# Antibody Fv substitutions against a DUF7718 domain-containing protein

The target is a DUF7718 domain-containing protein from Chloroflexota: MKEQGQVLSIVVIQYEAFIEGKWRAIVRFDEAHGFFHRDVLSPSGEQKKIPQPAIDKNMALTDAITHIKQFWLTYRQNYEDRLHEK

Starting Fv, numbered sequentially along each chain: VH: QVQLQESGGGLVQPRGSLKLSCAASGFTFSSSYMNWVRQAPGKGLEWVARIFKKSSSYATYYADSVRDRFTISRDDSQSMLYLQMNNLKTEDTGIYYCVRRISGQIFRYWGQGTTLTVSS VL: DIQLTQSPSSLAVSAGEKVTMNCKSSQNLLDPPFGEMSLAWYRQKPGQSPKLLIYWASKRQSGVPDRFTGSGSGTDFTLTISSVQAEDLAVYYCKQRLDATTFGGGTKLEIK

Here is the predicted structure of the unmutated complex.
């Protein structure tokens, strides 16, 4: 990424896990539509969108990585629970 | 349809042992986190134990009141949940429920319960 | 451990009346990964196993009549029954699972 005078690219940060034979998207951080948010993904394709504080892009990236490092297991367990729910 | 059926309750003397069973059907048992919850006569609900699934190495957790006396286990091939209860005390008397957790850590599905009475 | 205190311990009302019962947690029940309050309400009718009514503090479980409303956030939570019916005779429990699973002591609802 470049500084000064250039717009940084919109960053999509996605935690994926290998579950039952394939890579599955579990949670995604996204700045689409001008605000930072995270999407909690499910096996059905349903997703829960949670707003994140509006901050600069470097801090948004760092915060997303930190959040995933802290909560990846919780996200994975929730996804796995939903994989076989009716 | 999700179904949970407990069995194995009965009358036991203090310091005795008893093993409860829960037969599960209507869902993928091997992918589910399972729990035991109990209720003393005329009293509220108390969580007893939880067992994780194979991908979490069947990790187990216990309430302080039963730690080192109770052992939760499962047999995924038979879709069975178990609770081995040793060194029973009169305080352990109550109805024991088999409970399936769903996403959001919600106790959505409960069995009918089996009654344990610990009396001298 | 997170403690849940329910009040009142019991109450009696006539059919058709509004009932409010409370659950207070010793700690904030916000679940940071999912942005939800990790608080549920269960109803246990006499001789029956508990049944889920409300999850995430305010979400009504499928099949639960709309007279049941959950509200609150943080540490203070409320279950409201807008027009009590005879079948609502039960003990109502709140439950949290943010750290370990705990239940409140219950609120017994009687119908005059």

All structures and binding changes here come from a computational model, and none is measured.

## The heavy chain along the target helix

The first mutant combines heavy S31N, K53R and I106R, which are predicted to make the Fv bind better than the starting design. In CDR-H1, heavy Asn31 still rests against target His84 and adds a hydrogen bond to it. In CDR-H2, heavy Arg53 keeps the lysine's salt bridges with target Glu80 and Asp81. In CDR-H3, heavy Ile106 has no lasting contact, whereas arginine there pairs with target Glu85.

Extra positive charge plausibly suits this acidic stretch, though no single substitution can take the credit. All three go forward as the running best.

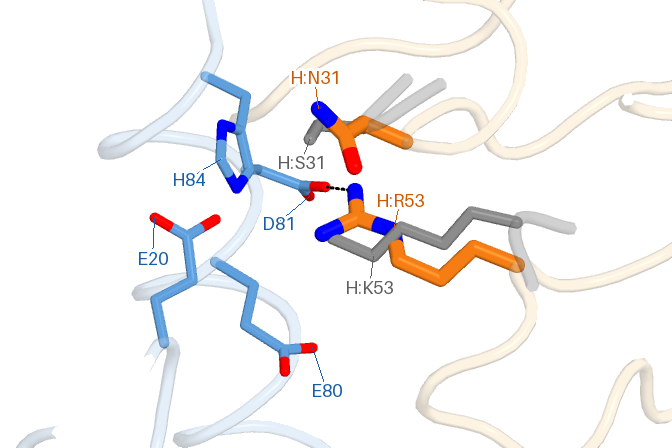
Heavy K53R and S31N near target Glu20, Glu80, Asp81 and His84, with old side chains gray, new ones orange and target residues blue. These views use one predicted model apiece and draw its polar contacts as dashes; the text counts only contacts that most of the models share.

Following heavy F52W, the complex shows about the same predicted binding. Either ring at this CDR-H2 position lies against target Gln77, so the larger one seems to add little. Elsewhere, heavy Arg53 gains a hydrogen bond to the backbone of target Gln77, while light Lys59 comes near the like charge of target Lys48. The running best keeps phenylalanine.

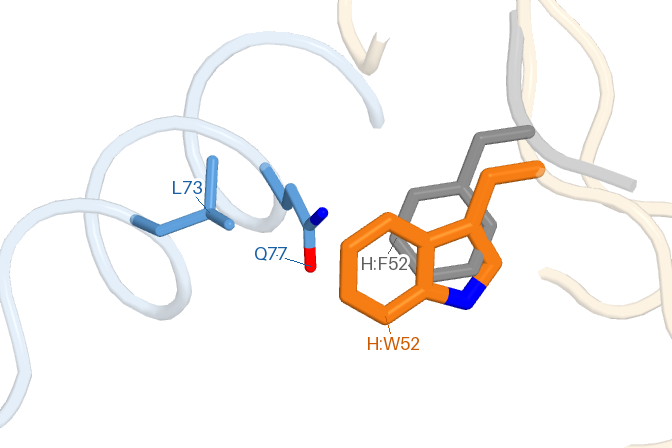
Heavy F52W beside target Leu73 and Gln77.

For heavy R53E and Y109H with light P33L, the computed consequence is that binding worsens sharply. The mutant cannot be placed reliably on the target, so only the old contacts offer clues. Glutamate at heavy 53 would face two target acids, probably turning attraction into repulsion. Light Pro33 in CDR-L1 nestles against target Phe71, Thr74 and Tyr75, a fit leucine may disturb, while heavy Tyr109 only grazes target Lys86. None of the three is kept.

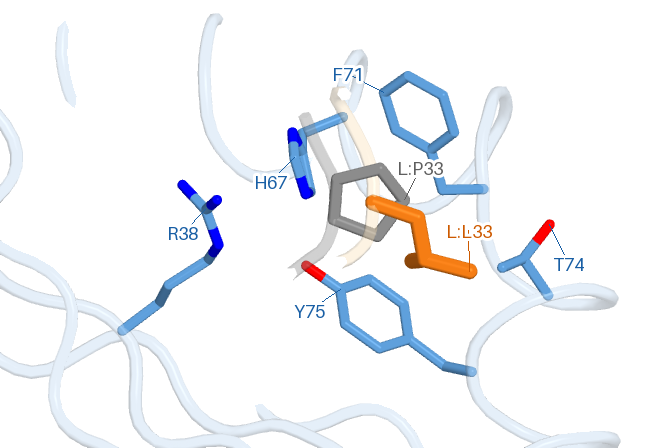
Light P33L, overlaid on the earlier pose, with target Arg38, His67, Phe71, Thr74 and Tyr75.

## CDR-L1 and the heavy-chain loops

In this binder, light G35N boosts predicted binding. The CDR-L1 glycine only brushes target Arg38 and Ile50, whereas asparagine settles against Ile50 on a target strand. The likely benefit is added contact surface where there was no side chain. Light Asn35 joins the running best.

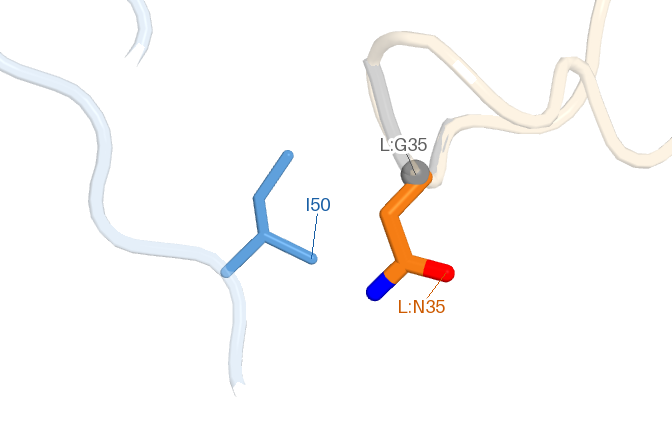
Light G35N next to target Ile50.

With heavy R101H, I102T and S103T, modelled affinity sinks far below the running best, and no dependable pose emerges. In the unchanged CDR-H3, heavy Arg101 forms a salt bridge with target Asp81, and heavy Ile102 leans on target Glu85. Heavy Ser103 sits against target Arg82 and hydrogen-bonds to Glu85 through both backbone and side chain. Histidine, shorter and mostly neutral, probably cannot replace the arginine, but either threonine could also be responsible. The mutant is dropped.

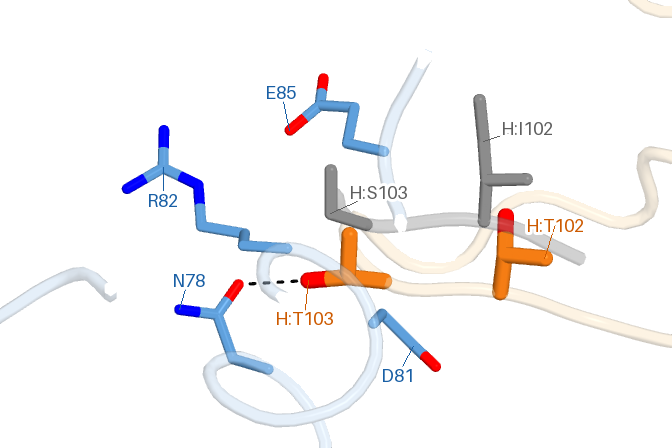
Heavy S103T and I102T with target Asn78, Asp81, Arg82 and Glu85.

What heavy R53S and G104D plus light F34R do, basically, is reduce predicted binding. Serine at heavy 53 gives up both salt bridges. Heavy 104 trades a faint touch on target Asn78 for one on Asp81, putting acid near acid. Light Phe34 lies against target Val40, Thr74, Tyr75 and Asn78, with a backbone hydrogen bond to Lys48, and arginine retains only the Asn78 contact.

The pose also shifts, with CDR-H2 gaining other contacts and CDR-H3 losing some of its hold on target Glu85. Lost charge pairing and lost aromatic packing may both contribute, and the running best stands.

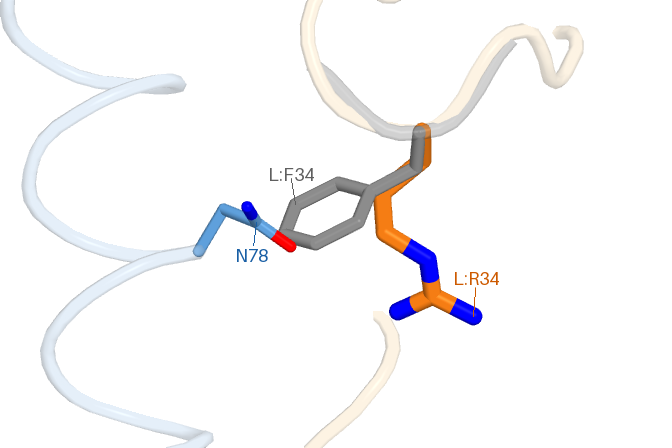
Light F34R near target Asn78, with the old binder overlaid on the new pose.

Light S38A is predicted to make the Fv bind much as before. Neither serine nor alanine at this CDR-L1 position stays in touch with the target, so the hydroxyl appears to matter little for recognition. Serine stays.

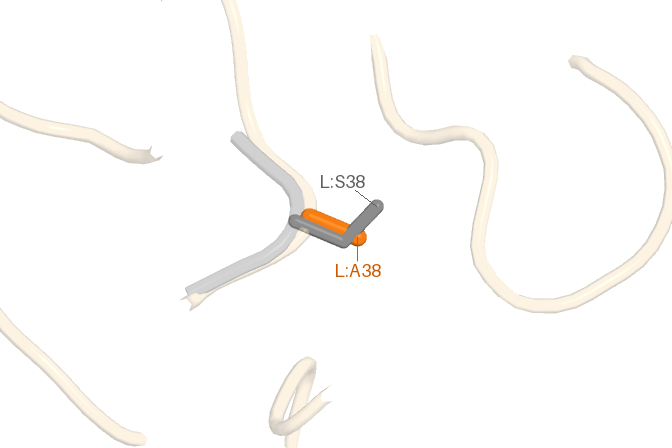
Light S38A, with no target residue close enough to draw.

Following heavy S55G and R101G with light F34W, the complex shows severely impaired binding in the model, with no trustworthy pose. Heavy Ser55 normally hydrogen-bonds to target Glu80 and, through its backbone, to target Arg76. The glycines remove that hydroxyl and the charge that pairs with target Asp81, and they may loosen both loops. Tryptophan could also be too bulky for the site light Phe34 occupies. These effects cannot be separated, and the set is discarded.

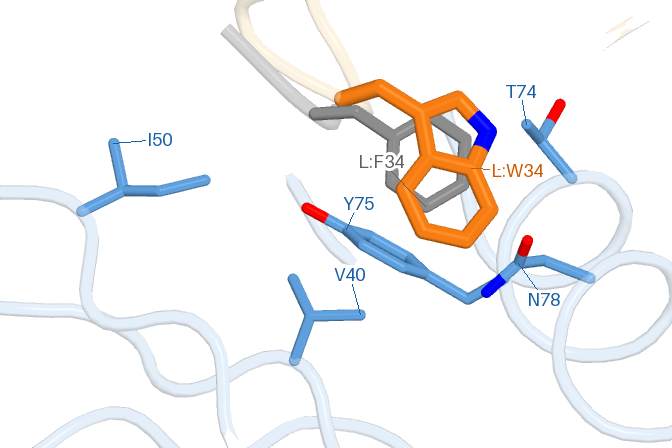
Light F34W, overlaid on the earlier pose, among target Val40, Ile50, Thr74, Tyr75 and Asn78.

## Around CDR-H3

For heavy S55E, S103K and G104S, the predicted consequence is much weaker binding. The model finds no convincing placement, so any explanation is tentative. Glutamate at heavy 55 would approach target Glu80, lysine removes the small hydroxyl side chain at heavy 103, and serine at heavy 104 may restrict a backbone that glycine leaves free. None is carried forward.

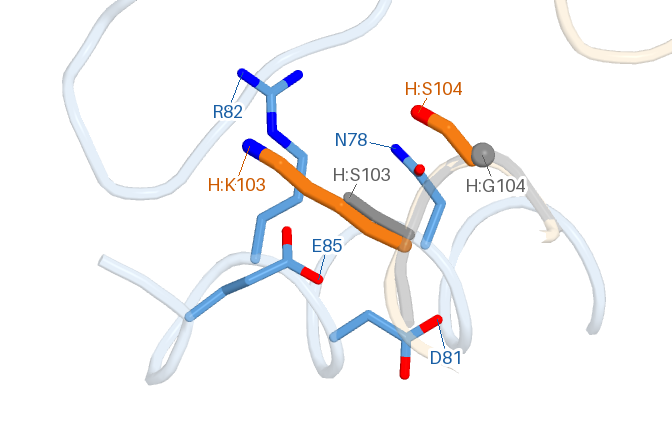
Heavy S103K and G104S, overlaid on the earlier pose, with target Asn78, Asp81, Arg82 and Glu85.

In this binder, heavy S103P alone greatly reduces predicted binding. Proline touches target Asp81 but loses the serine's contact with target Arg82 and its hydrogen bonds to Glu85. Heavy Ile102 also comes away from target Glu85, and light Glu36 stops packing against target Lys48. Proline has neither a hydroxyl nor a backbone NH to donate, which suggests that hydrogen bonding matters here, although it may also bend the loop. Serine is retained.

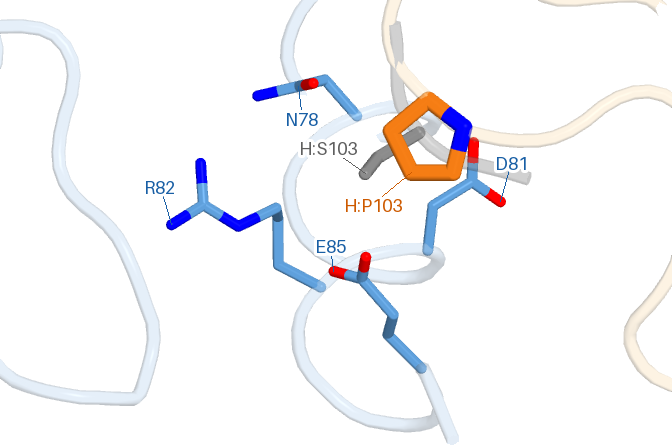
Heavy S103P with target Asn78, Asp81, Arg82 and Glu85.

With heavy R101L and I102V plus light P33E, expected affinity falls far below the running best. Both heavy positions lose their hold on the target, including the salt bridge to Asp81. Light Glu33 gives up the proline's contacts and, in a shifted pose, meets target Val40, Lys48 and Asn78 and forms a salt bridge with Arg82. Heavy Arg53 also loses its pairing with target Asp81. The new polar contacts apparently cannot make up for the original fit, and the mutant is set aside.

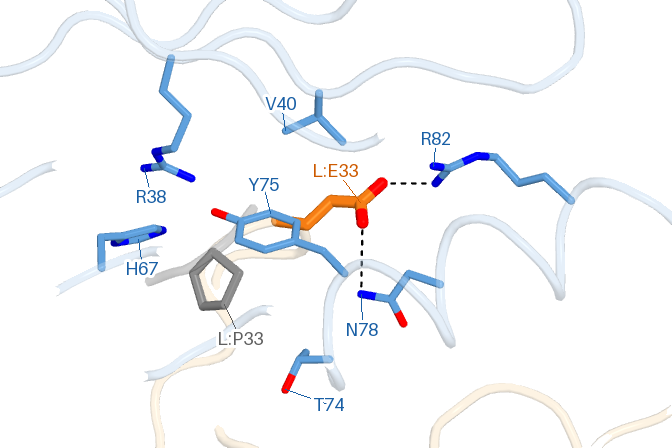
Light P33E with target Arg38, Val40, Thr74, Tyr75, Asn78 and Arg82.

## CDR-H1, CDR-L1 and CDR-H2

What heavy Y33I does, basically, is boost predicted binding. The CDR-H1 tyrosine rests on target Gln77, while isoleucine only skims target Asp81, so its own contacts do not explain the gain. Its neighbours do more, however: heavy Thr28 meets target His84, heavy Asn31 hydrogen-bonds to the backbone of target Glu80, and heavy Arg53 packs against target Asp81. A smaller side chain may let them settle closer. Heavy Ile33 enters the running best.

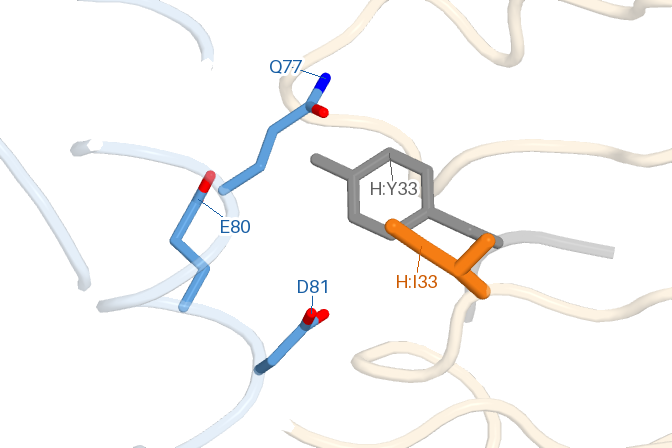
Heavy Y33I near target Gln77, Glu80 and Asp81.

Light P33A is predicted to make the Fv bind far worse. Proline fits against target Phe71, Thr74 and Tyr75 while its backbone hydrogen-bonds to target Arg38 and Tyr75. Alanine keeps only the packing against Tyr75, and the Fv adopts a different pose. The ring probably supplies both a nonpolar surface and the rigidity that aims the backbone, so proline stays.

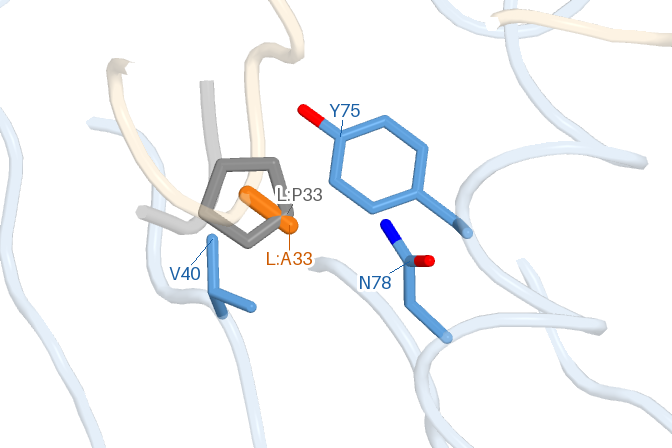
Light P33A with target Val40, Tyr75 and Asn78, the old binder overlaid on the new pose.

Following heavy G26Q, the complex shows essentially unchanged computed binding. Neither residue at this CDR-H1 position makes a lasting target contact. The packing of heavy Thr28 on target His84 and of heavy Arg53 on target Asp81 disappears, which cautions against giving those contacts much weight. Glycine is kept.

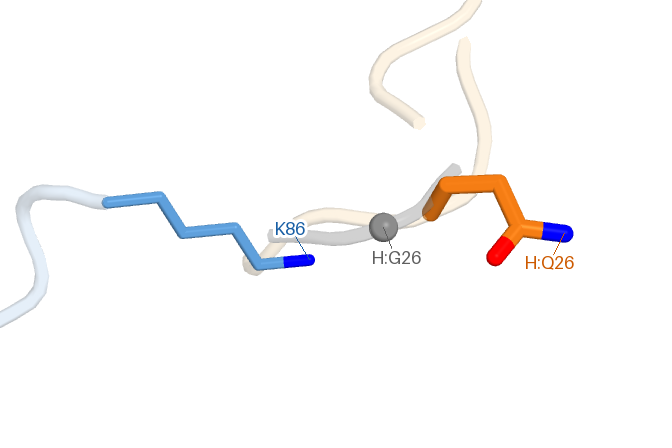
Heavy G26Q with target Lys86.

For heavy R53S by itself, the modelled consequence is a large loss of binding. Arginine lies against target Glu80 and Asp81 and forms salt bridges with both, whereas serine hardly reaches Glu80. Heavy Asn31 exchanges its hydrogen bond to the target Glu80 backbone for ones to target Glu20 and His84. Because this substitution stands alone, it points to the value of a long, positive side chain here. Arginine remains.

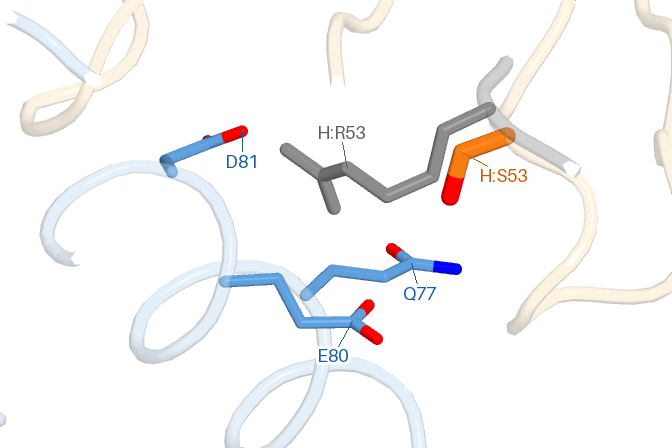
Heavy R53S with target Gln77, Glu80 and Asp81.

## The interface as a whole

The best design carries heavy S31N, Y33I, K53R and I106R with light G35N. It is predicted to bind far better than the starting Fv, with moderate confidence in the modelled interface.

Its sequence is: VH: QVQLQESGGGLVQPRGSLKLSCAASGFTFSNSIMNWVRQAPGKGLEWVARIFRKSSSYATYYADSVRDRFTISRDDSQSMLYLQMNNLKTEDTGIYYCVRRISGQRFRYWGQGTTLTVSS VL: DIQLTQSPSSLAVSAGEKVTMNCKSSQNLLDPPFNEMSLAWYRQKPGQSPKLLIYWASKRQSGVPDRFTGSGSGTDFTLTISSVQAEDLAVYYCKQRLDATTFGGGTKLEIK

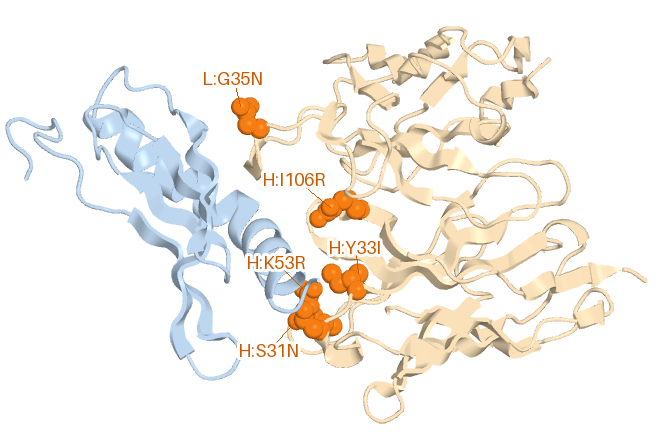
The final complex, with the target pale blue, the binder pale orange and side chains that differ from the start as orange spheres.

The predictions favor positive side chains along the target's acidic stretch: heavy Arg53 against target Glu80 and Asp81, heavy Arg101 against Asp81 and heavy Arg106 against Glu85. Only position 53 among these is changed alone, so its evidence is firmest. They also favor serine at heavy 103, where backbone and hydroxyl both engage target Glu85.

On the light chain, they favor Pro33 against the patch formed by target Phe71, Thr74 and Tyr75. Light Pro32 and Phe34 extend that packing, though the former is never varied and the latter changes only in combinations. Nearby, asparagine is preferred to glycine at light 35, and across the interface, isoleucine is preferred to tyrosine at heavy 33.

Little is expected from enlarging heavy Phe52 or from changing heavy Gly26 or light Ser38. The substitutions to avoid, on these predictions, are short or acidic residues at heavy 53, proline at heavy 103, replacement of light Pro33 and, less certainly, loss of heavy Arg101 or light Phe34.